Student: One helix at this site carries a methionine, with its long, flexible, sulfur-bearing side chain. It belongs to an ArsR/SmtB family metalloregulator, a transcription factor from the Agrobacterium tumefaciens complex.

Target sequence: MQSCKISNYDDAARFLFVLANSKRLTMLRLLLSTEIQVGELANMTDLSPSATSQHLALMRTSGLVKTRREAQTVYYSCDSVAIERFLEMLHKLPLSVEPDPEC

Starting nanobody: QVQLQESGGGLVQAGGSLRLSCAASERTFRTLAVGWFRQGPGKEREFAAAIFELTGKTYYADSVKGRFTISRDNDKNTVYLQMNSLKPDDTAVYYCAAAVRLRYGDYYRPENYAYWGQGTQVTVSS

The predicted pose of the binder on its target:
């Protein structure tokens, strides 16, 4: 008996899982527009440096953010055209917080 | 192109209050932050307050902290600066500015702001 194979959406679902967090989306939008240290990013997103580092580690491991070291400082940024287009599309989507009664 | 228009300036007695408004022609995905800067007589333009559009996080210069409050209208393209307990030293032209990019997150540096309003005069009499 052959087991059911996972379809071609496994990588897409993993990618979307990383993006399915409001703080990580906010960090990516900021990092597209500013190259900053973890402490400053934490302040901008109203998180602890520890929580911010955990989000950054996940996004860096997933290839979504880059680092650059200058002396004793590590700067984070995002230069992904795919992420930029994705976030721009999200901004344009007619998202509604009110439930549709038809379902 | 974002166009910014300040309003609400004027003459007020020390201890008084004013509310400045900054209307934007449109609110775009690319606007990262809106800031208020001021330039007093014989002084350089200095940071007063900023709000990040995505997070609503606010920042203030030490000289205005506790007296000024920056806020925004969720349904309008307008940012406000509520100025309380005004002092003669607050006399300045107040500028609204919008940043698309911020080098190193430096919201307090006027050179990081791409769009500027015309300015509105605030005069605080002693």
């Amino acid at each position: 008996m052959q087991s059911c194979k996972i379809s071609n959406y496994d990588d897409a679902a993993r990618f979307l899982f990383v993006l399915a967090n409001s703080k990580r989306l906010t960090m990516l939008r900021l990092l597209l527009s500013t190259e900053i240290q973890v402490g400053e990013l934490a302040n901008m997103t109203d998180l602890s440096p520890s929580a911010t580092s955990q989000h950054l580690a996940l996004m860096r491991t997933s290839g979504l953010v880059k680092t650059r070291r200058e002396a004793q400082t590590v700067y984070y940024s995002c230069d992904s055209v795919a992420i930029e287009r994705f976030l721009e599309m999200l901004h344009k989507l007619p998202l509604s917080v009110e439930p549709d009664p038809e379902c | 192109q974002v166009q910014l228009q300040e309003s609400g300036g004027g003459l007020v007695q020390a201890g008084g209050s004013l509310r400045l408004s900054c209307a934007a022609s449109e609110r775009t995905f690319r606007t990262l932050a809106v800031g208020w800067f001021r330039q007093g007589p014989g002084k350089e333009r200095e940071f007063a307050a900023a709000i990040f559009e995505l997070t609503g996080k606010t920042y203030y210069a030490d000289s205005v902290k506790g007296r000024f409050t920056i806020s925004r209208d969720n349904d309008k393209n307008t940012v406000y600066l509520q100025m309380n307990s005004l002092k003669p030293d607050d006399t300045a032209v107040y500028y609204c500015a919008a940043a698309v990019r911020l080098r190193y997150g430096d919201y307090y540096r006027p050179e990081n702001y791409a769009y500027w309003g015309q300015g509105t005069q605030v005069t605080v009499s002693s």

Tutor: Numbering is sequential along each chain, not by an antibody scheme. Every structure and effect here is computed, with no binding measurements behind it. Each round is compared with the parent, the best design so far. The starting nanobody has no reliable modelled position on the target.

Student: Would you expect F29Y and L32W, in the binder's CDR1, to help it engage the target?

Tutor: No, they are predicted to hinder engagement. One adds a hydroxyl and the other a bulky ring, but the placement stays uncertain, so no contact explains the result.

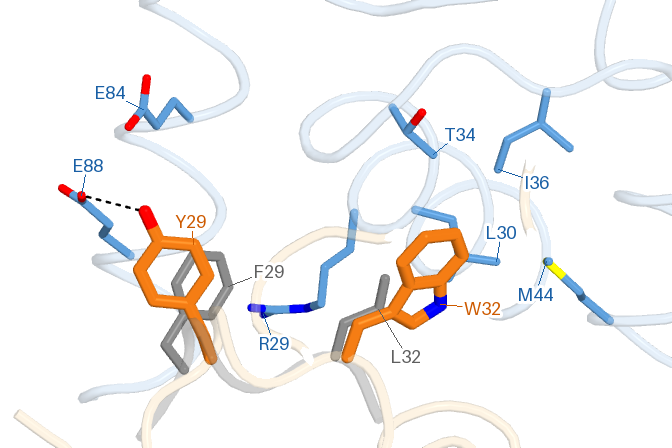
F29Y and L32W near target Arg29, Leu30 and Met44, with old side chains gray, new ones orange and target residues blue. Dashes in these pictures mark polar contacts in a single prediction; the text counts only contacts that most of the models share.

Student: If the L32A, G105S variant were made, would it lose grip?

Tutor: Yes, its predicted grip loosens. Trimming the CDR1 leucine and giving the CDR3 glycine a small polar side chain leaves the binder unsettled.

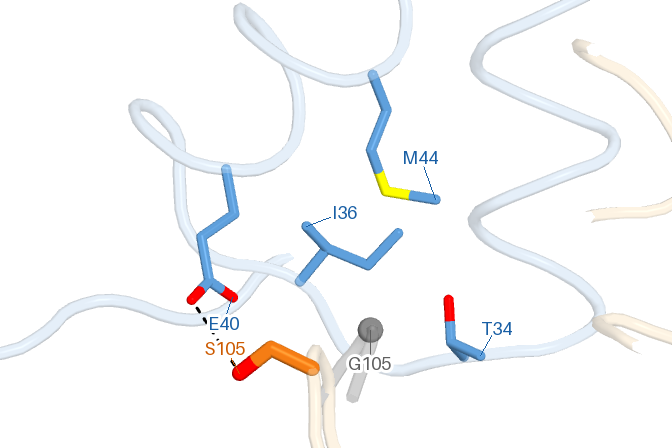
G105S with target Thr34, Ile36, Glu40 and Met44.

Student: Do F29L and L102A do anything to binding at all?

Tutor: Yes, they weaken it in the model. Both shrink hydrophobic side chains, in CDR1 and CDR3, and again there is no dependable interface to inspect.

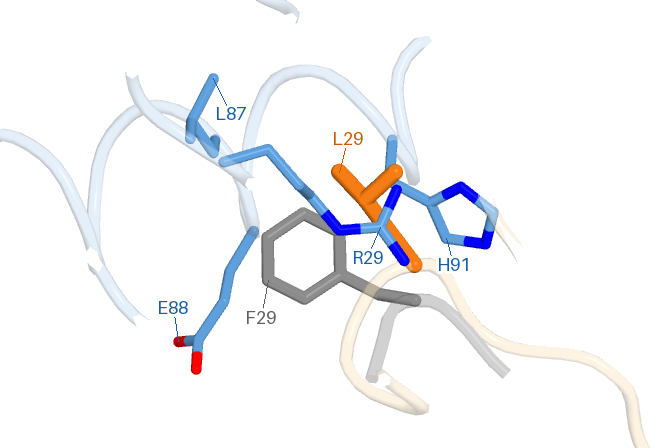
F29L with target Arg29, Leu87, Glu88 and His91.

Student: Can I order L54Q, Y59T and R101L without worrying about losing binding?

Tutor: No, predicted binding drops. CDR2 gains smaller or more polar groups and CDR3 loses a positive charge, without a clear docking position emerging.

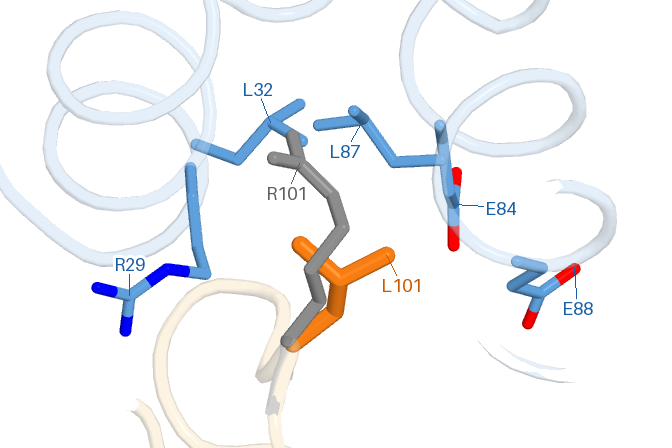
R101L with target Arg29, Leu32 and Glu88, the old binder overlaid on the new pose.

Student: Give a verdict on F29Y with Y104L: tighter, looser or the same?

Tutor: Looser, by prediction. CDR1 gains a tyrosine and CDR3 loses one, but the pose is too uncertain to say why that hurts.

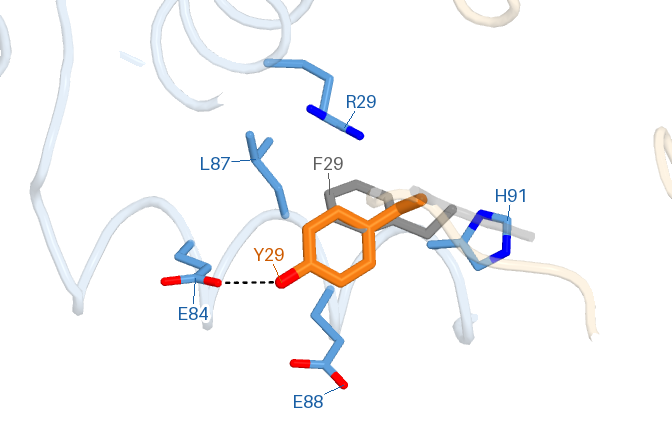
F29Y with target Arg29, Leu87, Glu88 and His91.

Student: True or false: K57T, Y104T and G105S together would outperform the parent.

Tutor: False, they are expected to underperform. Small hydroxyl-bearing residues in CDR2 and CDR3 produce no trustworthy contacts, and the starting design remains the parent.

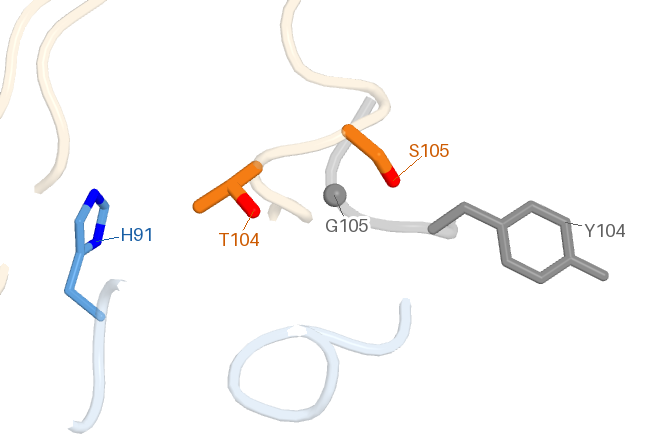
Y104T and G105S with target His91, the old binder overlaid on the new pose.

Student: Should L54G and R101K help engagement?

Tutor: No, the prediction is that they hinder it. They remove a CDR2 side chain and exchange one positive CDR3 residue for another, leaving the placement unresolved.

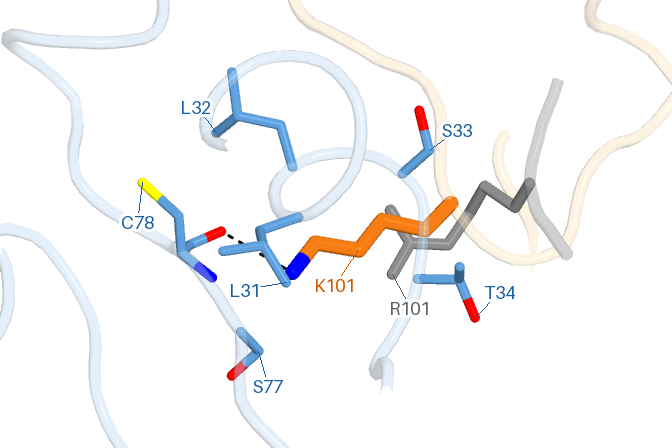
R101K with target Leu32, Ser33 and Thr34.

Student: Would a variant with T31I and G105F lose grip?

Tutor: No, its predicted grip tightens greatly, and it becomes the parent. The binder now has a definite pose. Its Phe105, in CDR3, rests against the target's Ile36, Glu40 and Met44, while its backbone hydrogen bonds to target Thr34 and to the backbone of Glu35. A ring can cover hydrophobic surface that glycine cannot, which may hold these loops together. The binder's Ile31 makes no lasting contact, so Phe105 is the likelier cause, though the pair isn't separated.

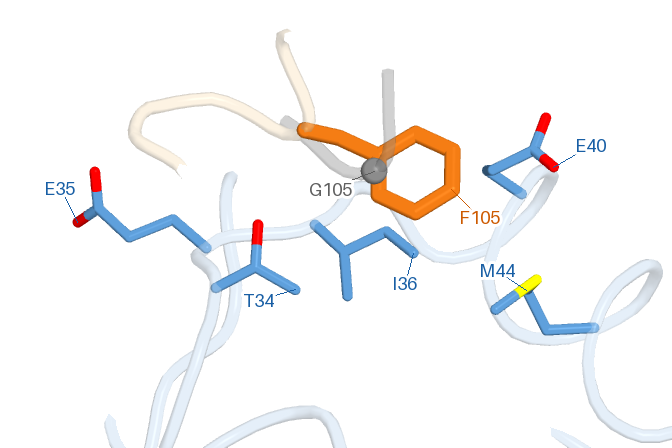
G105F with target Thr34, Glu35, Ile36, Glu40 and Met44.

Student: Do F29M and F52G change binding at all?

Tutor: Yes, they sharply weaken predicted binding. In the parent, binder Phe29 lies against the target's helical Arg29, Leu87, Glu88 and His91, with a backbone hydrogen bond to Arg29. Binder Phe52, in CDR2, touches target Met44. With both rings gone the pose is no longer reliable, which suggests at least one is an anchor.

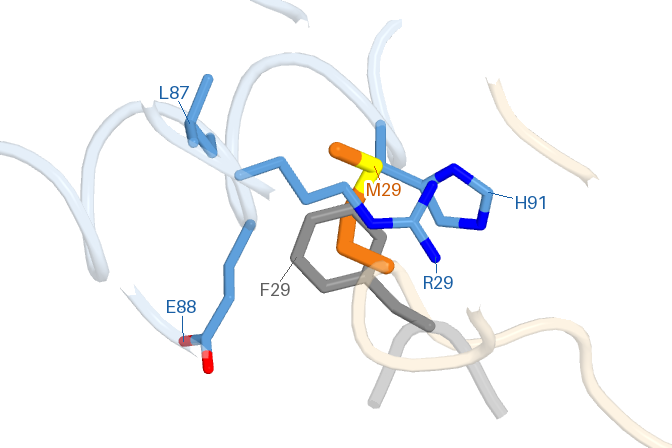
F29M with target Arg29, Leu87, Glu88 and His91.

Student: Is it safe to order L54K with V100N?

Tutor: No, expect binding to drop steeply. The binder's Leu54 sits against target Thr26, Arg29 and Leu30, while its Val100 only grazes Ser33. The variant loses its defined placement. A lysine beside an arginine and a leucine is plausibly a poor match in both charge and polarity, although the asparagine could also disturb CDR3.

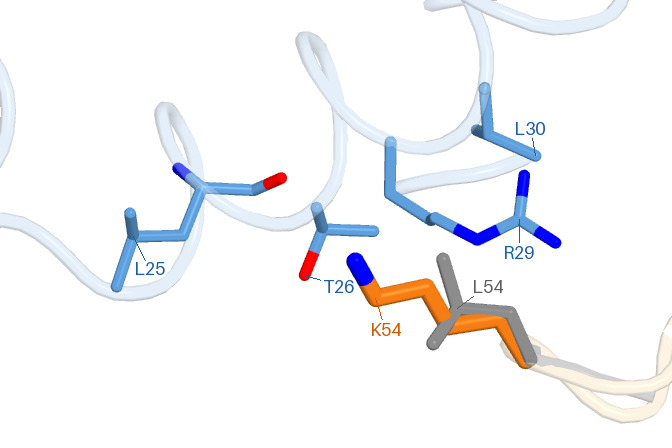
L54K with target Thr26, Arg29 and Leu30, the variant overlaid on the earlier design's pose.

Student: What is the verdict on F29H with Y104A?

Tutor: Tighter in the model, and both substitutions carry forward. Binder His29 gives up phenylalanine's contact with target Leu87 and the packing against Arg29, but keeps the backbone bond to Arg29, stays against Glu88 and His91, and adds a hydrogen bond to Glu88. The binder's Tyr104 had reached target Arg68, Glu70 and Tyr75, hydrogen bonding to Glu70. Ala104 keeps only Tyr75 of those and gains a backbone bond to Glu35. Perhaps the smaller residue lets CDR3 sit closer, but either substitution could be responsible.

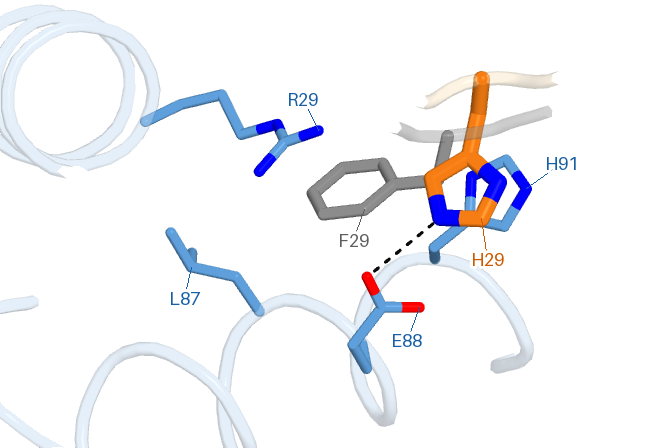
F29H with target Arg29, Leu87, Glu88 and His91.

Student: True or false: F52Y, L54M and Y59S, all in CDR2, would beat this parent.

Tutor: False, they are predicted to fall far short. The binder's Tyr59 hydrogen bonds to target Glu40 and Asn43 and leans on Glu40 and Met44, whereas serine holds none of them, probably for lack of reach. Binder Tyr52 still meets Met44, and Met54 keeps Arg29 and Leu30 but not Thr26. The bond from binder Ala104 to Glu35 also goes. Position 59 shows the clearest loss, though it isn't isolated.

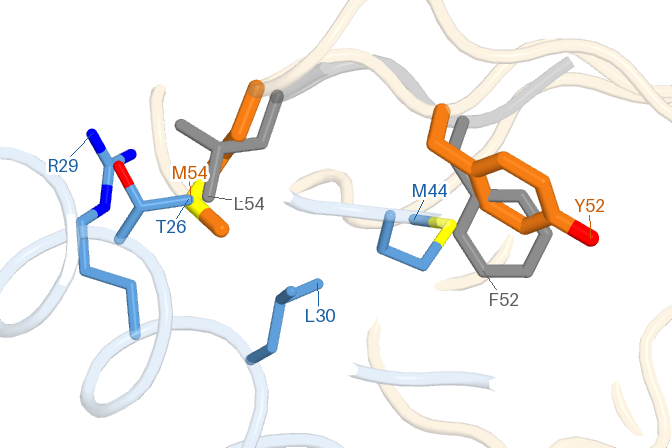
L54M and F52Y with target Thr26, Arg29, Leu30 and Met44.

Student: Would you expect L102I, A104R and F105H, in CDR3, to help?

Tutor: No, they should hinder engagement badly, according to the model. Binder Ile102 keeps leucine's backbone bonds to target Ser33 and Thr34. Arg104 trades alanine's contacts for a salt bridge with target Glu70, but brings its charge close to Arg68. Binder His105 gains a hydrogen bond to Glu40 while losing Ile36 and the backbone pairing with Glu35. The new polar contacts apparently don't repay the repulsion and the looser fit along the target's loop.

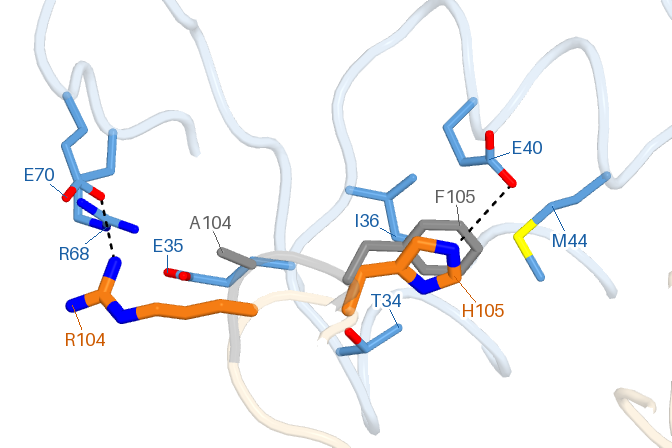
F105H and A104R with target Glu35, Ile36, Glu40, Met44, Arg68 and Glu70.

Student: If L32W, V100T and R101Y were made, would the grip loosen?

Tutor: Yes, the computed grip loosens greatly. Binder Trp32 adds target Leu30 and Met44 to leucine's contacts with Ser33 and Thr34, and Thr100 skims Ser33 as valine does. Binder Tyr101 lies against Ser33 and Thr34 but lacks arginine's hydrogen bond to the backbone of target Leu32. Elsewhere, binder Leu102 gains a backbone bond with Glu35, but His29 loses Glu88 and Leu54 loses Thr26. Added bulk in the middle may shift the binder off the helices.

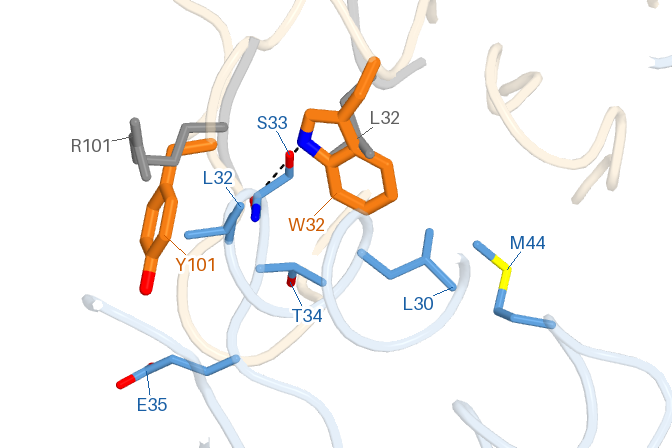
L32W and R101Y with target Leu30, Leu32, Ser33, Thr34 and Met44.

Student: Does H29F with T55A do anything to binding?

Tutor: Yes, the pair weakens it in the prediction. Binder Phe29 regains its packing against target Arg29 and Leu87 but cannot make histidine's hydrogen bond to Glu88. In CDR2, Thr55 rests on target Met44, which alanine hardly reaches. Binder Ala104 also loses its bond to Glu35. Any of those losses might matter.

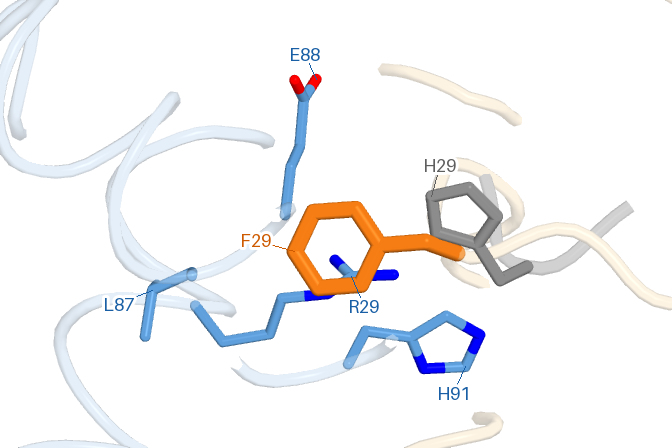
H29F with target Arg29, Leu87, Glu88 and His91.

Student: Can I order H29Y, F52W and L102I without losing binding?

Tutor: No, binding is expected to drop. Binder Tyr29 lies against target Arg29, Glu88 and His91 without the hydrogen bond to Glu88. Trp52 extends beyond Met44 to target Leu30 and Thr34, and Ile102 keeps its backbone bonds, but Ala104 again lets go of Glu35. Larger rings touch more of the target here without improving the design.

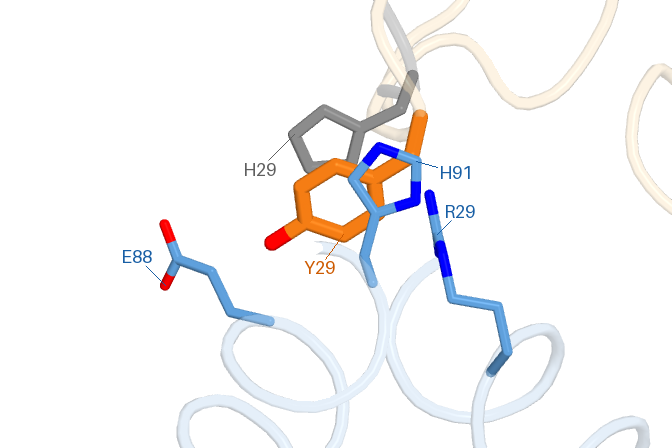
H29Y with target Arg29, Glu88 and His91.

Student: Tighter, looser or the same for H29F, A33F and F105G?

Tutor: Much looser, the model says. Binder Gly105 merely brushes target Glu40, losing the ring's packing and the backbone bonds to Thr34 and Glu35. Binder Phe33 reaches Met44, which alanine did not, and Phe29 replaces the Glu88 hydrogen bond with packing on Arg29. The binder's Leu32 and Phe52 pick up target Leu30, but its Leu32 leaves Thr34, Thr55 leaves Met44 and Tyr59 loses its bond to Glu40. This fits the idea that the ring at 105 organizes its neighbors, and a ring at 33 seems no substitute.

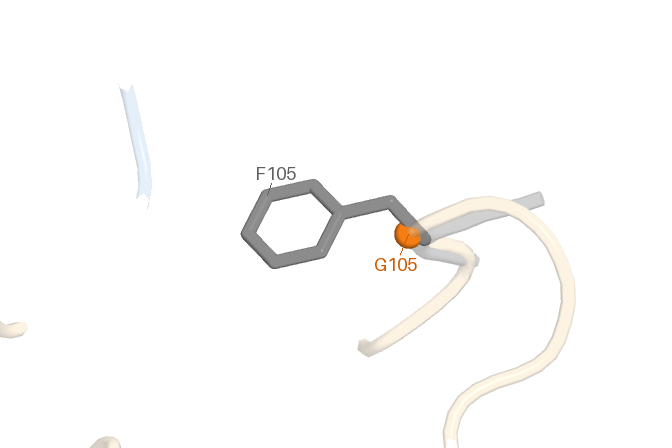
F105G with the old binder overlaid on the new pose and no target residue near enough to draw.

Student: True or false: H29F, L54V and Y59K would outperform the parent.

Tutor: True, they are predicted to outperform it, and all are kept. Binder Lys59 gives up tyrosine's packing but forms a salt bridge with target Glu40 and still hydrogen bonds to Asn43. Val54 keeps Arg29 and Leu30 while releasing Thr26, and Phe29 again exchanges the Glu88 bond for packing on Arg29 and Leu87. Binder Ile31 gains a backbone bond to Arg29, and Thr55 slips off Met44. The salt bridge is an attractive explanation, but unproven. Since H29F also appears in weaker variants, its effect can't be read from this round.

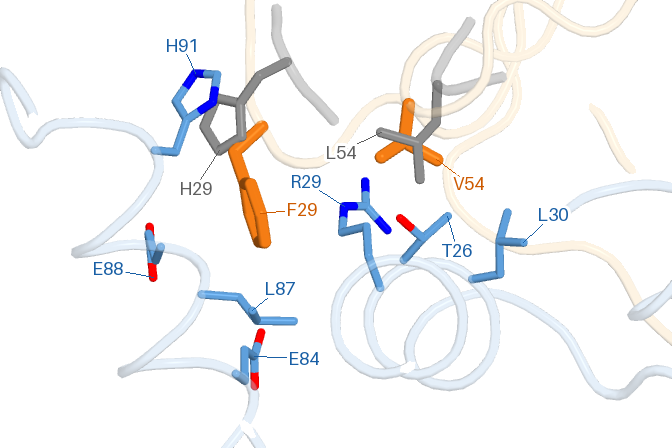
H29F and L54V with target Thr26, Arg29, Leu30, Leu87, Glu88 and His91.

Student: Which design is best overall?

Tutor: That one, with a confidently modelled interface and far better predicted binding than the start. It carries T31I, L54V, Y59K, Y104A and G105F.

Final sequence: QVQLQESGGGLVQAGGSLRLSCAASERTFRILAVGWFRQGPGKEREFAAAIFEVTGKTKYADSVKGRFTISRDNDKNTVYLQMNSLKPDDTAVYYCAAAVRLRAFDYYRPENYAYWGQGTQVTVSS

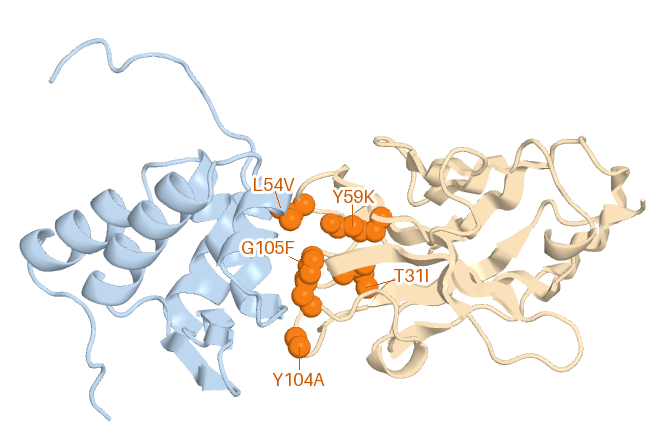
The whole final complex, target pale blue and binder pale orange, with side chains that differ from the start as orange spheres.

Student: What does this target want from a binder?

Tutor: The predictions favor a CDR3 that hydrogen bonds through its backbone to target Ser33, Thr34 and Glu35, using binder Leu102 and Phe105, with the latter's ring covering Ile36, Glu40 and Met44. Beside them, they favor binder Arg101 reaching the backbone of target Leu32, and a small residue at 104 against Tyr75.

Around target Met44, they favor binder Phe52 and long side chains that reach the nearby acids, with Lys57 pairing with Asp46 and Lys59 with Glu40. On the neighboring helices, they favor phenylalanine or histidine at binder position 29, against target Glu88 and His91, and leucine or valine at 54, against Arg29 and Leu30.

They disfavor variants that strip the rings from binder positions 29 and 52, put glycine or histidine at 105, shorten 59 to serine, place positive charge near target Arg29 or Arg68, or add tryptophan at binder 32 or 52. Since the substitutions come in groups, each preference remains an inference.